# Varying a minibinder against Schistosoma heat shock protein beta-11

An exposed phenylalanine, next to a histidine in a surface loop, marks this binding site on the target, heat shock protein beta-11 from Schistosoma. A 91-residue minibinder lays its strands across that loop.

Target sequence: MDCVSGSDGCFVSFATSWGKSHPPENVLDKRKGSFWITTGLFPQMLVISLDQPRKVSQIKIVTSRVKALCVETSSHTEPDNFTLKFEKTLPHSDGQLQITELPINDTHLHHVRLKILSGYNHFVAVYKVLFDGK

Starting binder: MGKIKRLVGLFAVKIDEEHLVIGGLFEDEDGKKIVEVEFLEIDDPEENKEEIKEAMKKFFRKYGFSEKIVDKALEKNSNWLDIRLPDYELN

A model of the two together, with the target as the first chain:
């Protein structure tokens, strides 16, 4: 049984924008205040891959100014064949972070794709994507 | 970035307790829209509006846009700390 606690054993395998000072890898690092800022138009996507398939009970996503969020998962070796797990319009953050805790209870999670379909501004910030195993 | 031709919109938006994001929506010579941003750590944005305004002017100068453009945009918006310029949003 392989468990993932926090962001250990994860990497960004794809992102639709790579800002110079706030790249997508910031969602996985240990710094509390770091984040990814999108620099293109919506939709924006971020794919996080685990170093090997693992048991994951919950995904925690910390964002700012995200409006329409989709979260998809894949157990395939390649980051493809995604299945929709979550789709919601998040409330306006108004200077507060948006915390999404998604119980997925997957025994063979390999990839997670965040699709940000819209935001409350022309950009959004994604602070952390954390995985909780058992 | 040497292809930027137009400033379509500008914004100053608080994203958390510590970070104010200033930035612009730009259009390159091919008509593609690009968002570029810079961060400010300002303790009290409402009490430091002139500091934010100066930072925005410096930011847009890096892309070749005059301070007049920033001044005009801010004059049209009384609450510019969460400005979304008219009509260009999501396509």
């Amino acid at each position: 049984m392989d468990c993932v606690s926090g962001s250990d054993g994860c990497f960004v395998s794809f992102a639709t924008s790579w800002g110079k000072s706030h790249p997508p890898e910031n969602v996985l690092d240990k710094r509390k205040g770091s984040f990814w800022i999108t620099t293109g138009l919506f939709p924006q996507m971020l794919v996080i891959s685990l170093d090997q398939p693992r048991k994951v009970s919950q995904i925690k996503i910390v964002t700012s100014r995200v409006k329409a969020l989709c979260v998809e998962t894949s157990s395939h070796t390649e980051p493809d064949n995604f299945t929709l797990k979550f789709e919601k319009t998040l409330p306006h953050s108004d200077g507060q972070l948006q915390i999404t805790e998604l119980p997925i209870n997957d025994t063979h999670l390999h990839h997670v794709r965040l699709k940000i379909l819209s935001g409350y501004n022309h950009f959004v910030a994604v602070y952390k994507v954390l995985f909780d195993g058992k | 970035m040497g292809k930027i031709k137009r400033l379509v919109g500008l914004f100053a938006v608080k994203i958390d307790e510590e970070h104010l994001v200033i930035g612009g929506l730009f259009e390159d010579e091919d008509g593609k829209k690009i968002v570029e941003v810079e961060f400010l750590e300002i303790d009290d944005p409402e009490e430091n509006k002139e500091e934010i305004k100066e930072a925005m002017k410096k930011f847009f100068r890096k892309y070749g846009f005059s301070e007049k453009i920033v001044d005009k945009a801010l004059e049209k918006n009384s609450n510019w700390l969460d400005i979304r310029l008219p009509d260009y949003e999501l396509n």

All structures and binding outcomes here are computational estimates, and none has been measured. Each design is compared with the working design, the best one so far.

## K14A + K33Q + D82T

With K14A + K33Q + D82T, predicted affinity is lower. In the starting binder, K14 makes a backbone hydrogen bond to target R65, D82 forms a salt bridge with that arginine, and K33 rests against target L41. The variant cannot be placed reliably. Losing the charge pair may matter, but the three effects are inseparable.

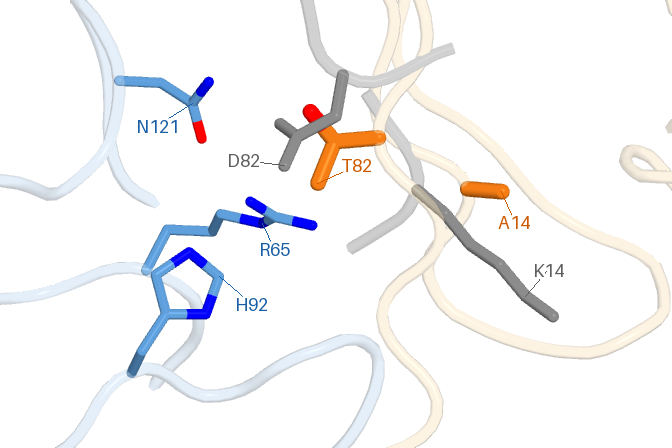
D82T and K14A overlaid on the earlier pose near target R65, with old side chains gray, new ones orange and target residues blue. These views use one predicted model apiece and draw its polar contacts as dashes; the text counts only contacts that most of the models share.

## I15K

I15K is expected to reduce affinity. This first-strand isoleucine lies against target F35 and F123, with backbone hydrogen bonds to target S64 and Y127. Lysine yields no dependable model, plausibly because its charge is costly to bury there.

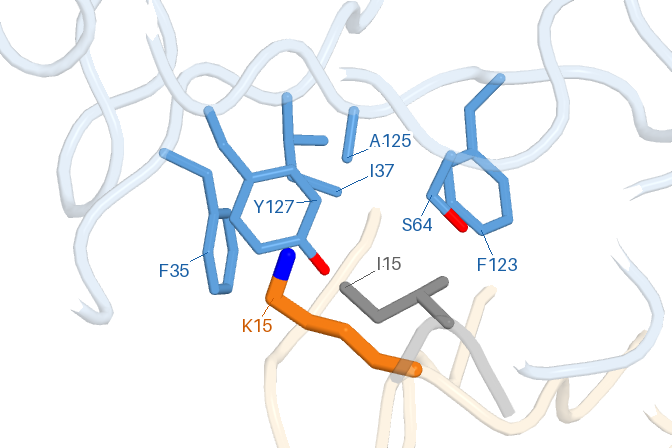
I15K overlaid on the earlier pose, near target F35, F123 and Y127.

## L25H

L25H is inferior by the score. The second-strand leucine offers a nonpolar surface to target H122. A more polar ring may serve less well, although the new arrangement is uncertain.

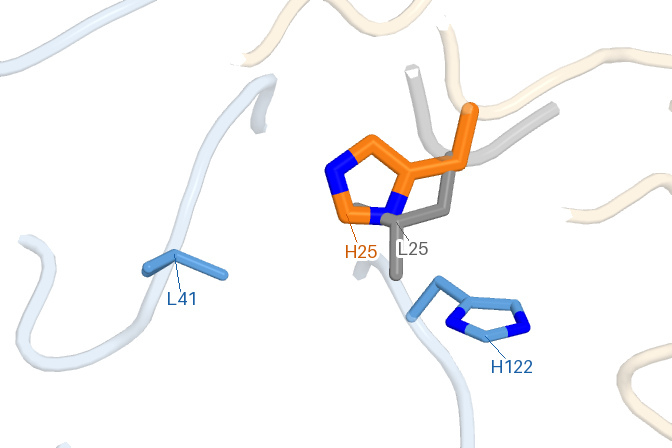
L25H beside target L41 and H122.

## I15L

I15L leaves predicted affinity about the same and is not kept. Leucine retains target F35 and F123 and adds packing against target S64, A125 and Y127. However, the backbone hydrogen bond to Y127 disappears, and binder V13 loses target N121. The gains and losses may cancel.

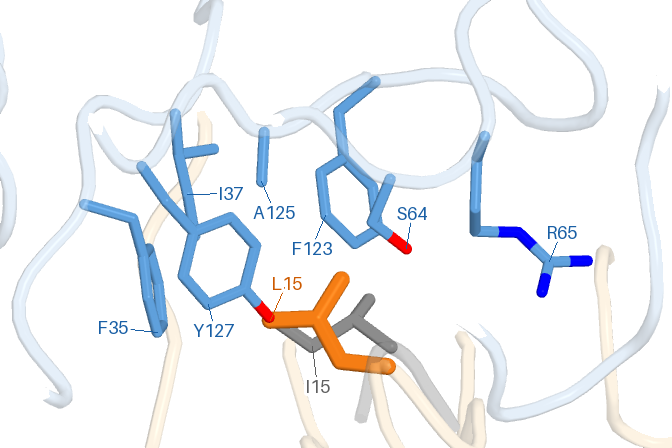
I15L among target F35, S64, F123, A125 and Y127.

## V13L

Predicted affinity is lower for V13L. The first-strand valine fits against target R65, N121 and F123. Leucine gives no trustworthy placement, suggesting that this niche prefers a shorter side chain.

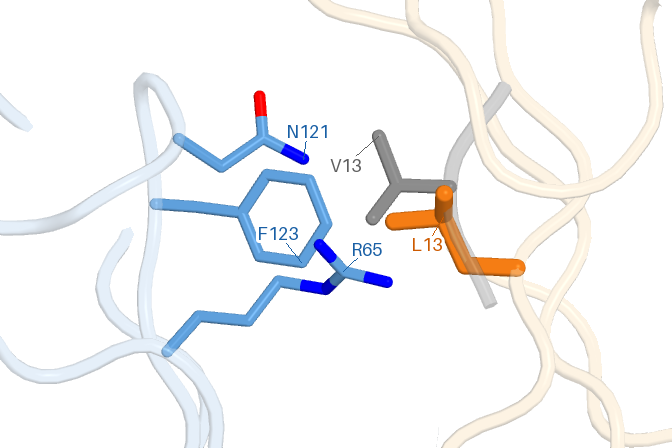
V13L with target R65, N121 and F123.

## F11S

F11S is expected to enhance affinity and enters the working design. The first-strand phenylalanine presses against target H122 and F123, whereas serine only grazes target N121 and F123. Binder V37 gains contact with F123 as binder I15 loses it. Removing the bulky ring may let the sheet settle more comfortably.

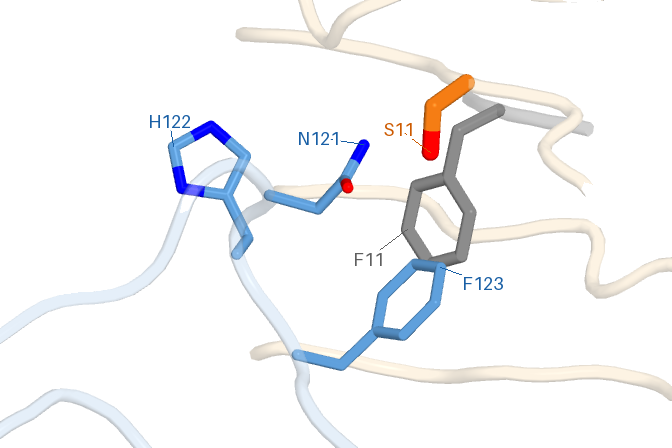
F11S beside target N121, H122 and F123.

## D16E

With D16E, predicted affinity is much lower. The first-strand aspartate both hydrogen-bonds to target Y127 and lies against it. Glutamate keeps the charge yet leaves the complex poorly defined, so the side chain's reach probably matters.

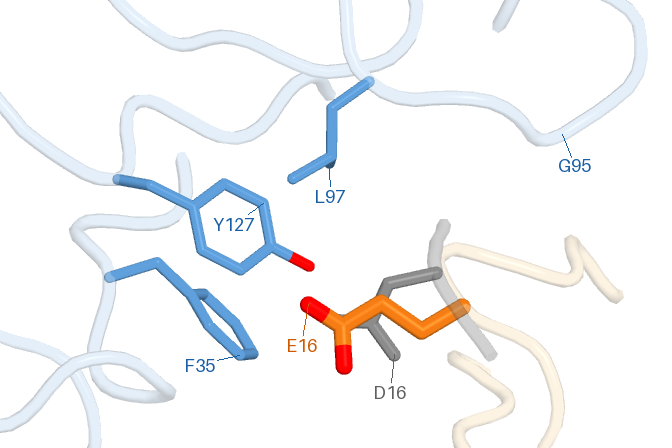
D16E near target L97 and Y127.

## F39V

F39V is far superior by the score and is carried forward. On the third strand, phenylalanine contacts target H22, F35 and I37. Valine keeps the first two, and binder V35 gains target G40. A compact side chain that favors strands may seat this part of the sheet better.

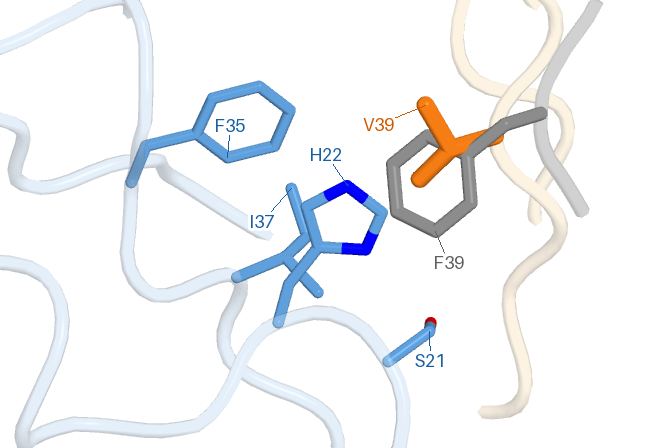
F39V facing target H22, F35 and I37.

## E17P

E17P makes little difference to predicted affinity and is set aside. This loop glutamate only brushes target G95, and proline similarly skims target G95 and Q96, as befits a peripheral position.

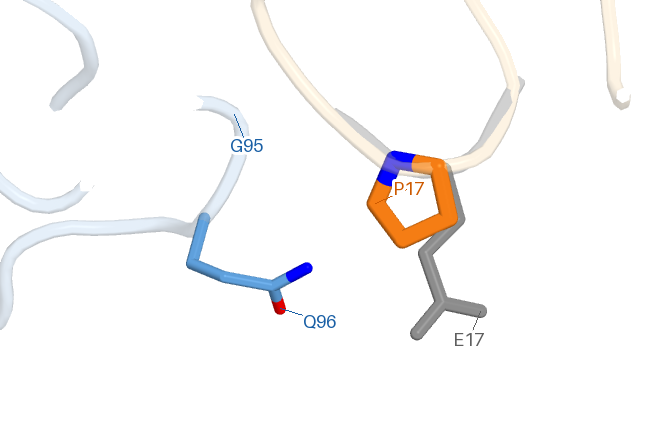
E17P near target G95 and Q96.

## V21E + L25M + R84S

V21E + L25M + R84S is expected to reduce affinity sharply. Beforehand, binder V21 covers target I37 and F123, and L25 meets target H122. Binder R84 hydrogen-bonds to the backbone of target Y120, while lying near the like-charged target R65. No reliable complex emerges. Burying glutamate against a hydrophobic patch is a likely cost, though it is not tested alone.

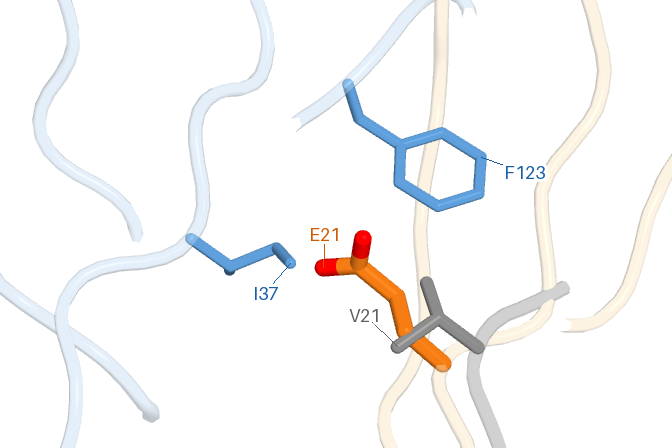
V21E overlaid on the earlier pose, against target I37 and F123.

## K14F + G24R + D82Y

Predicted affinity is far lower with K14F + G24R + D82Y. Binder position 14 gains a backbone hydrogen bond to target R65, and position 24 still makes no stable contact. On the fourth strand, tyrosine trades the salt bridge with R65 for packing against target H122, while binder V35 loses target G40. The missing charge pair may contribute, even though a like-charge approach to target D94 also disappears.

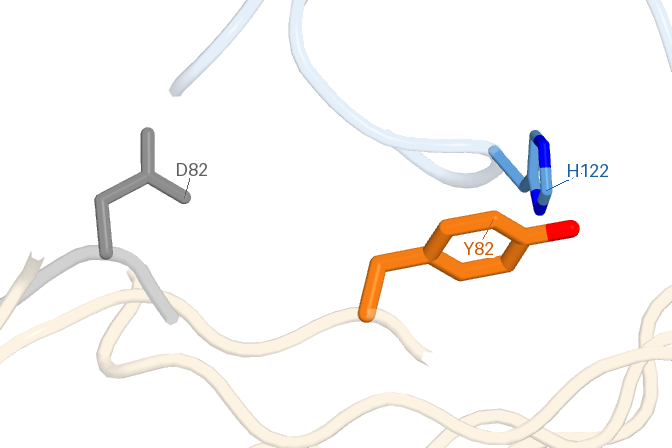
D82Y near target H122, with the old binder overlaid on the new pose.

## G9E + K33R + L81S

G9E + K33R + L81S has higher predicted affinity and becomes the working design. Where the first-strand glycine has no lasting partner, glutamate lies against target H122 and hydrogen-bonds to it. Position 33 loosens its contact with target L41, loop position 81 loses a faint touch on target D94, and binder V39 regains target I37. The new hydrogen bond is an attractive explanation, but the credit belongs to the group.

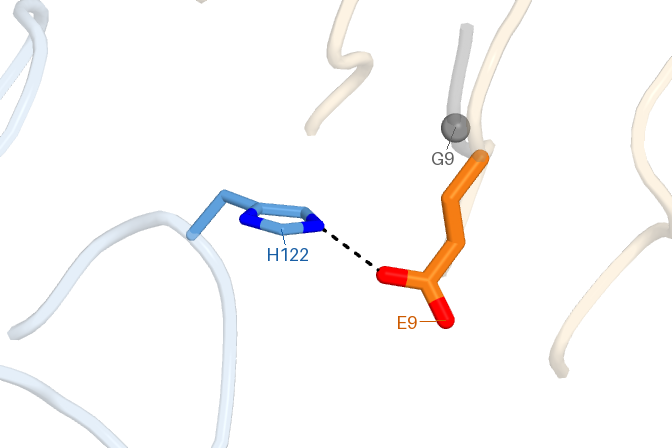
G9E beside target H122.

## D16Y + H19K + G23V

D16Y + H19K + G23V is far inferior by the score. These mutations replace the binder aspartate bonded to target Y127, the histidine resting on target F35, and a glycine just reaching target F123. Without a dependable structure for the variant, lost bonding cannot be distinguished from crowding.

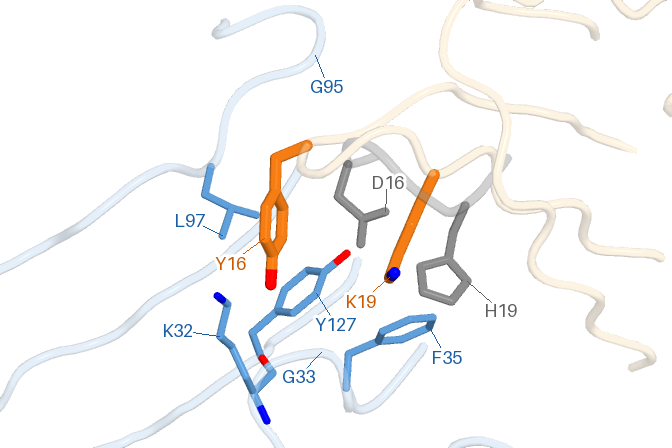
D16Y and H19K near target F35, L97 and Y127.

## R33K

Reverting with R33K leaves predicted affinity essentially unchanged, so arginine stays. Lysine restores fuller contact between the third strand and target L41, to no evident benefit. The earlier gain therefore probably comes from G9E, L81S or both.

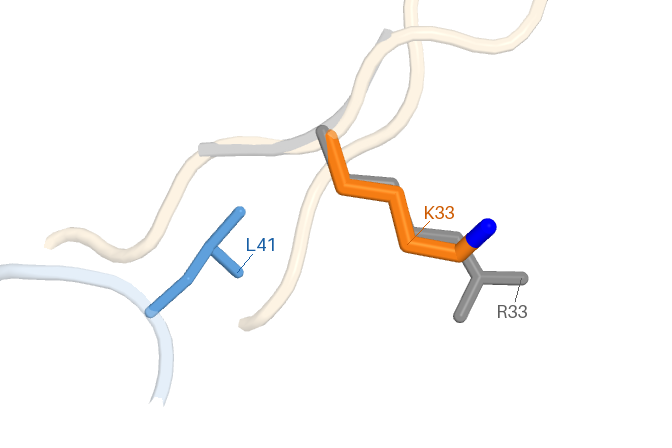
R33K next to target L41.

## D16Y

On its own, D16Y is expected to reduce affinity. Tyrosine lies against target L97 and Y127 but lacks the aspartate's hydrogen bond. Binder I15 also loses its backbone bond to Y127, and binder V13 loses target N121. Together with D16E, this suggests that the position needs a short hydrogen-bond acceptor.

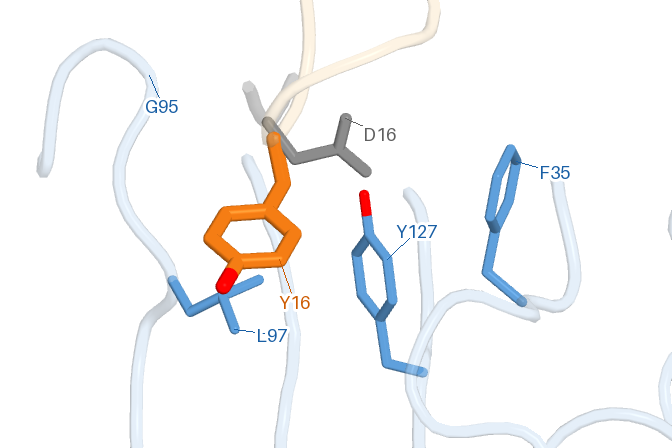
D16Y beside target L97 and Y127.

## I15F + I22A + R33P

For I15F + I22A + R33P, predicted affinity is much lower. Phenylalanine gives up target F35 and the backbone bond to target Y127, lying instead against target S64, R65, F123, V124 and A125. Alanine loses a marginal contact with F123, and proline meets target L41. Binder S11 loses a hydrogen bond to target N121, and binder V39 parts from target I37. The larger ring may shift the sheet, or proline may distort its strand, but neither effect is isolated.

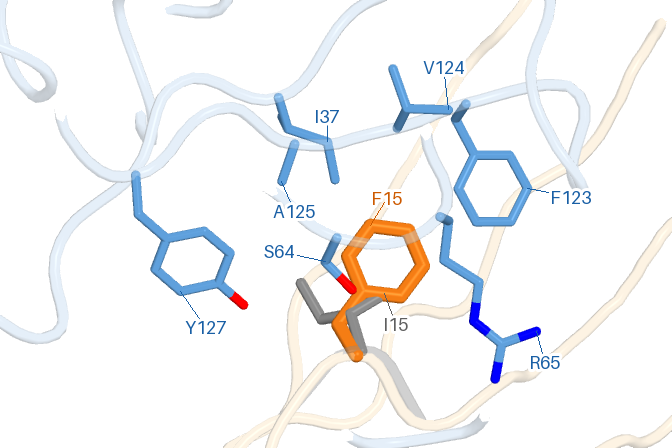
I15F among target S64, R65, F123, V124 and A125.

## The final design

The best design carries G9E + F11S + K33R + F39V + L81S. Its predicted affinity is far higher than that of the start, and its interface is modelled with confidence.

Final binder: MGKIKRLVELSAVKIDEEHLVIGGLFEDEDGKRIVEVEVLEIDDPEENKEEIKEAMKKFFRKYGFSEKIVDKALEKNSNWSDIRLPDYELN

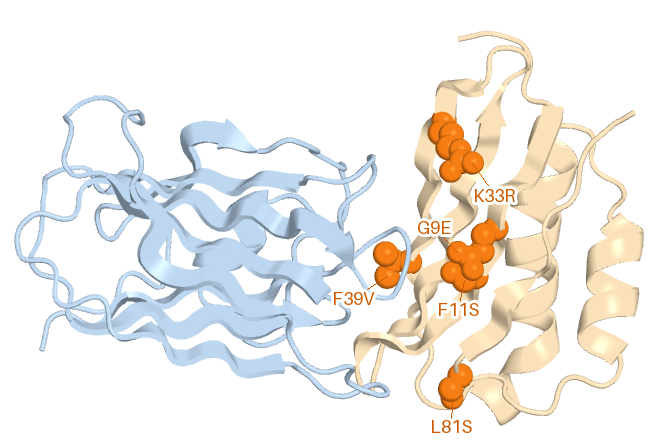
The whole final complex, with the target pale blue, the binder pale orange and side chains that differ from the start as orange spheres.

## What this target wants

The predictions favor a sheet bearing modestly sized nonpolar side chains. Binder V13, V21 and V37 surround target F123, binder I15 and V39 join H19 against target F35, and binder L25 and V35 meet target H122. Leucine is tolerated at position 15, while serine at 11 and valine at 39 both outperform phenylalanine.

Polar contacts complete the modelled interface: binder D16 with target Y127, binder E9 with target H122, binder S11 with target N121, and binder D82 with target R65. The preference for aspartate at 16 is supported by single mutations, whereas positions 9 and 82 change only in combinations.

The predictions argue against longer side chains at binder positions 13 and 16, and against lysine at 15 or histidine at 25. Less certainly, they also disfavor a charge at 21 and removal of the acid at 82.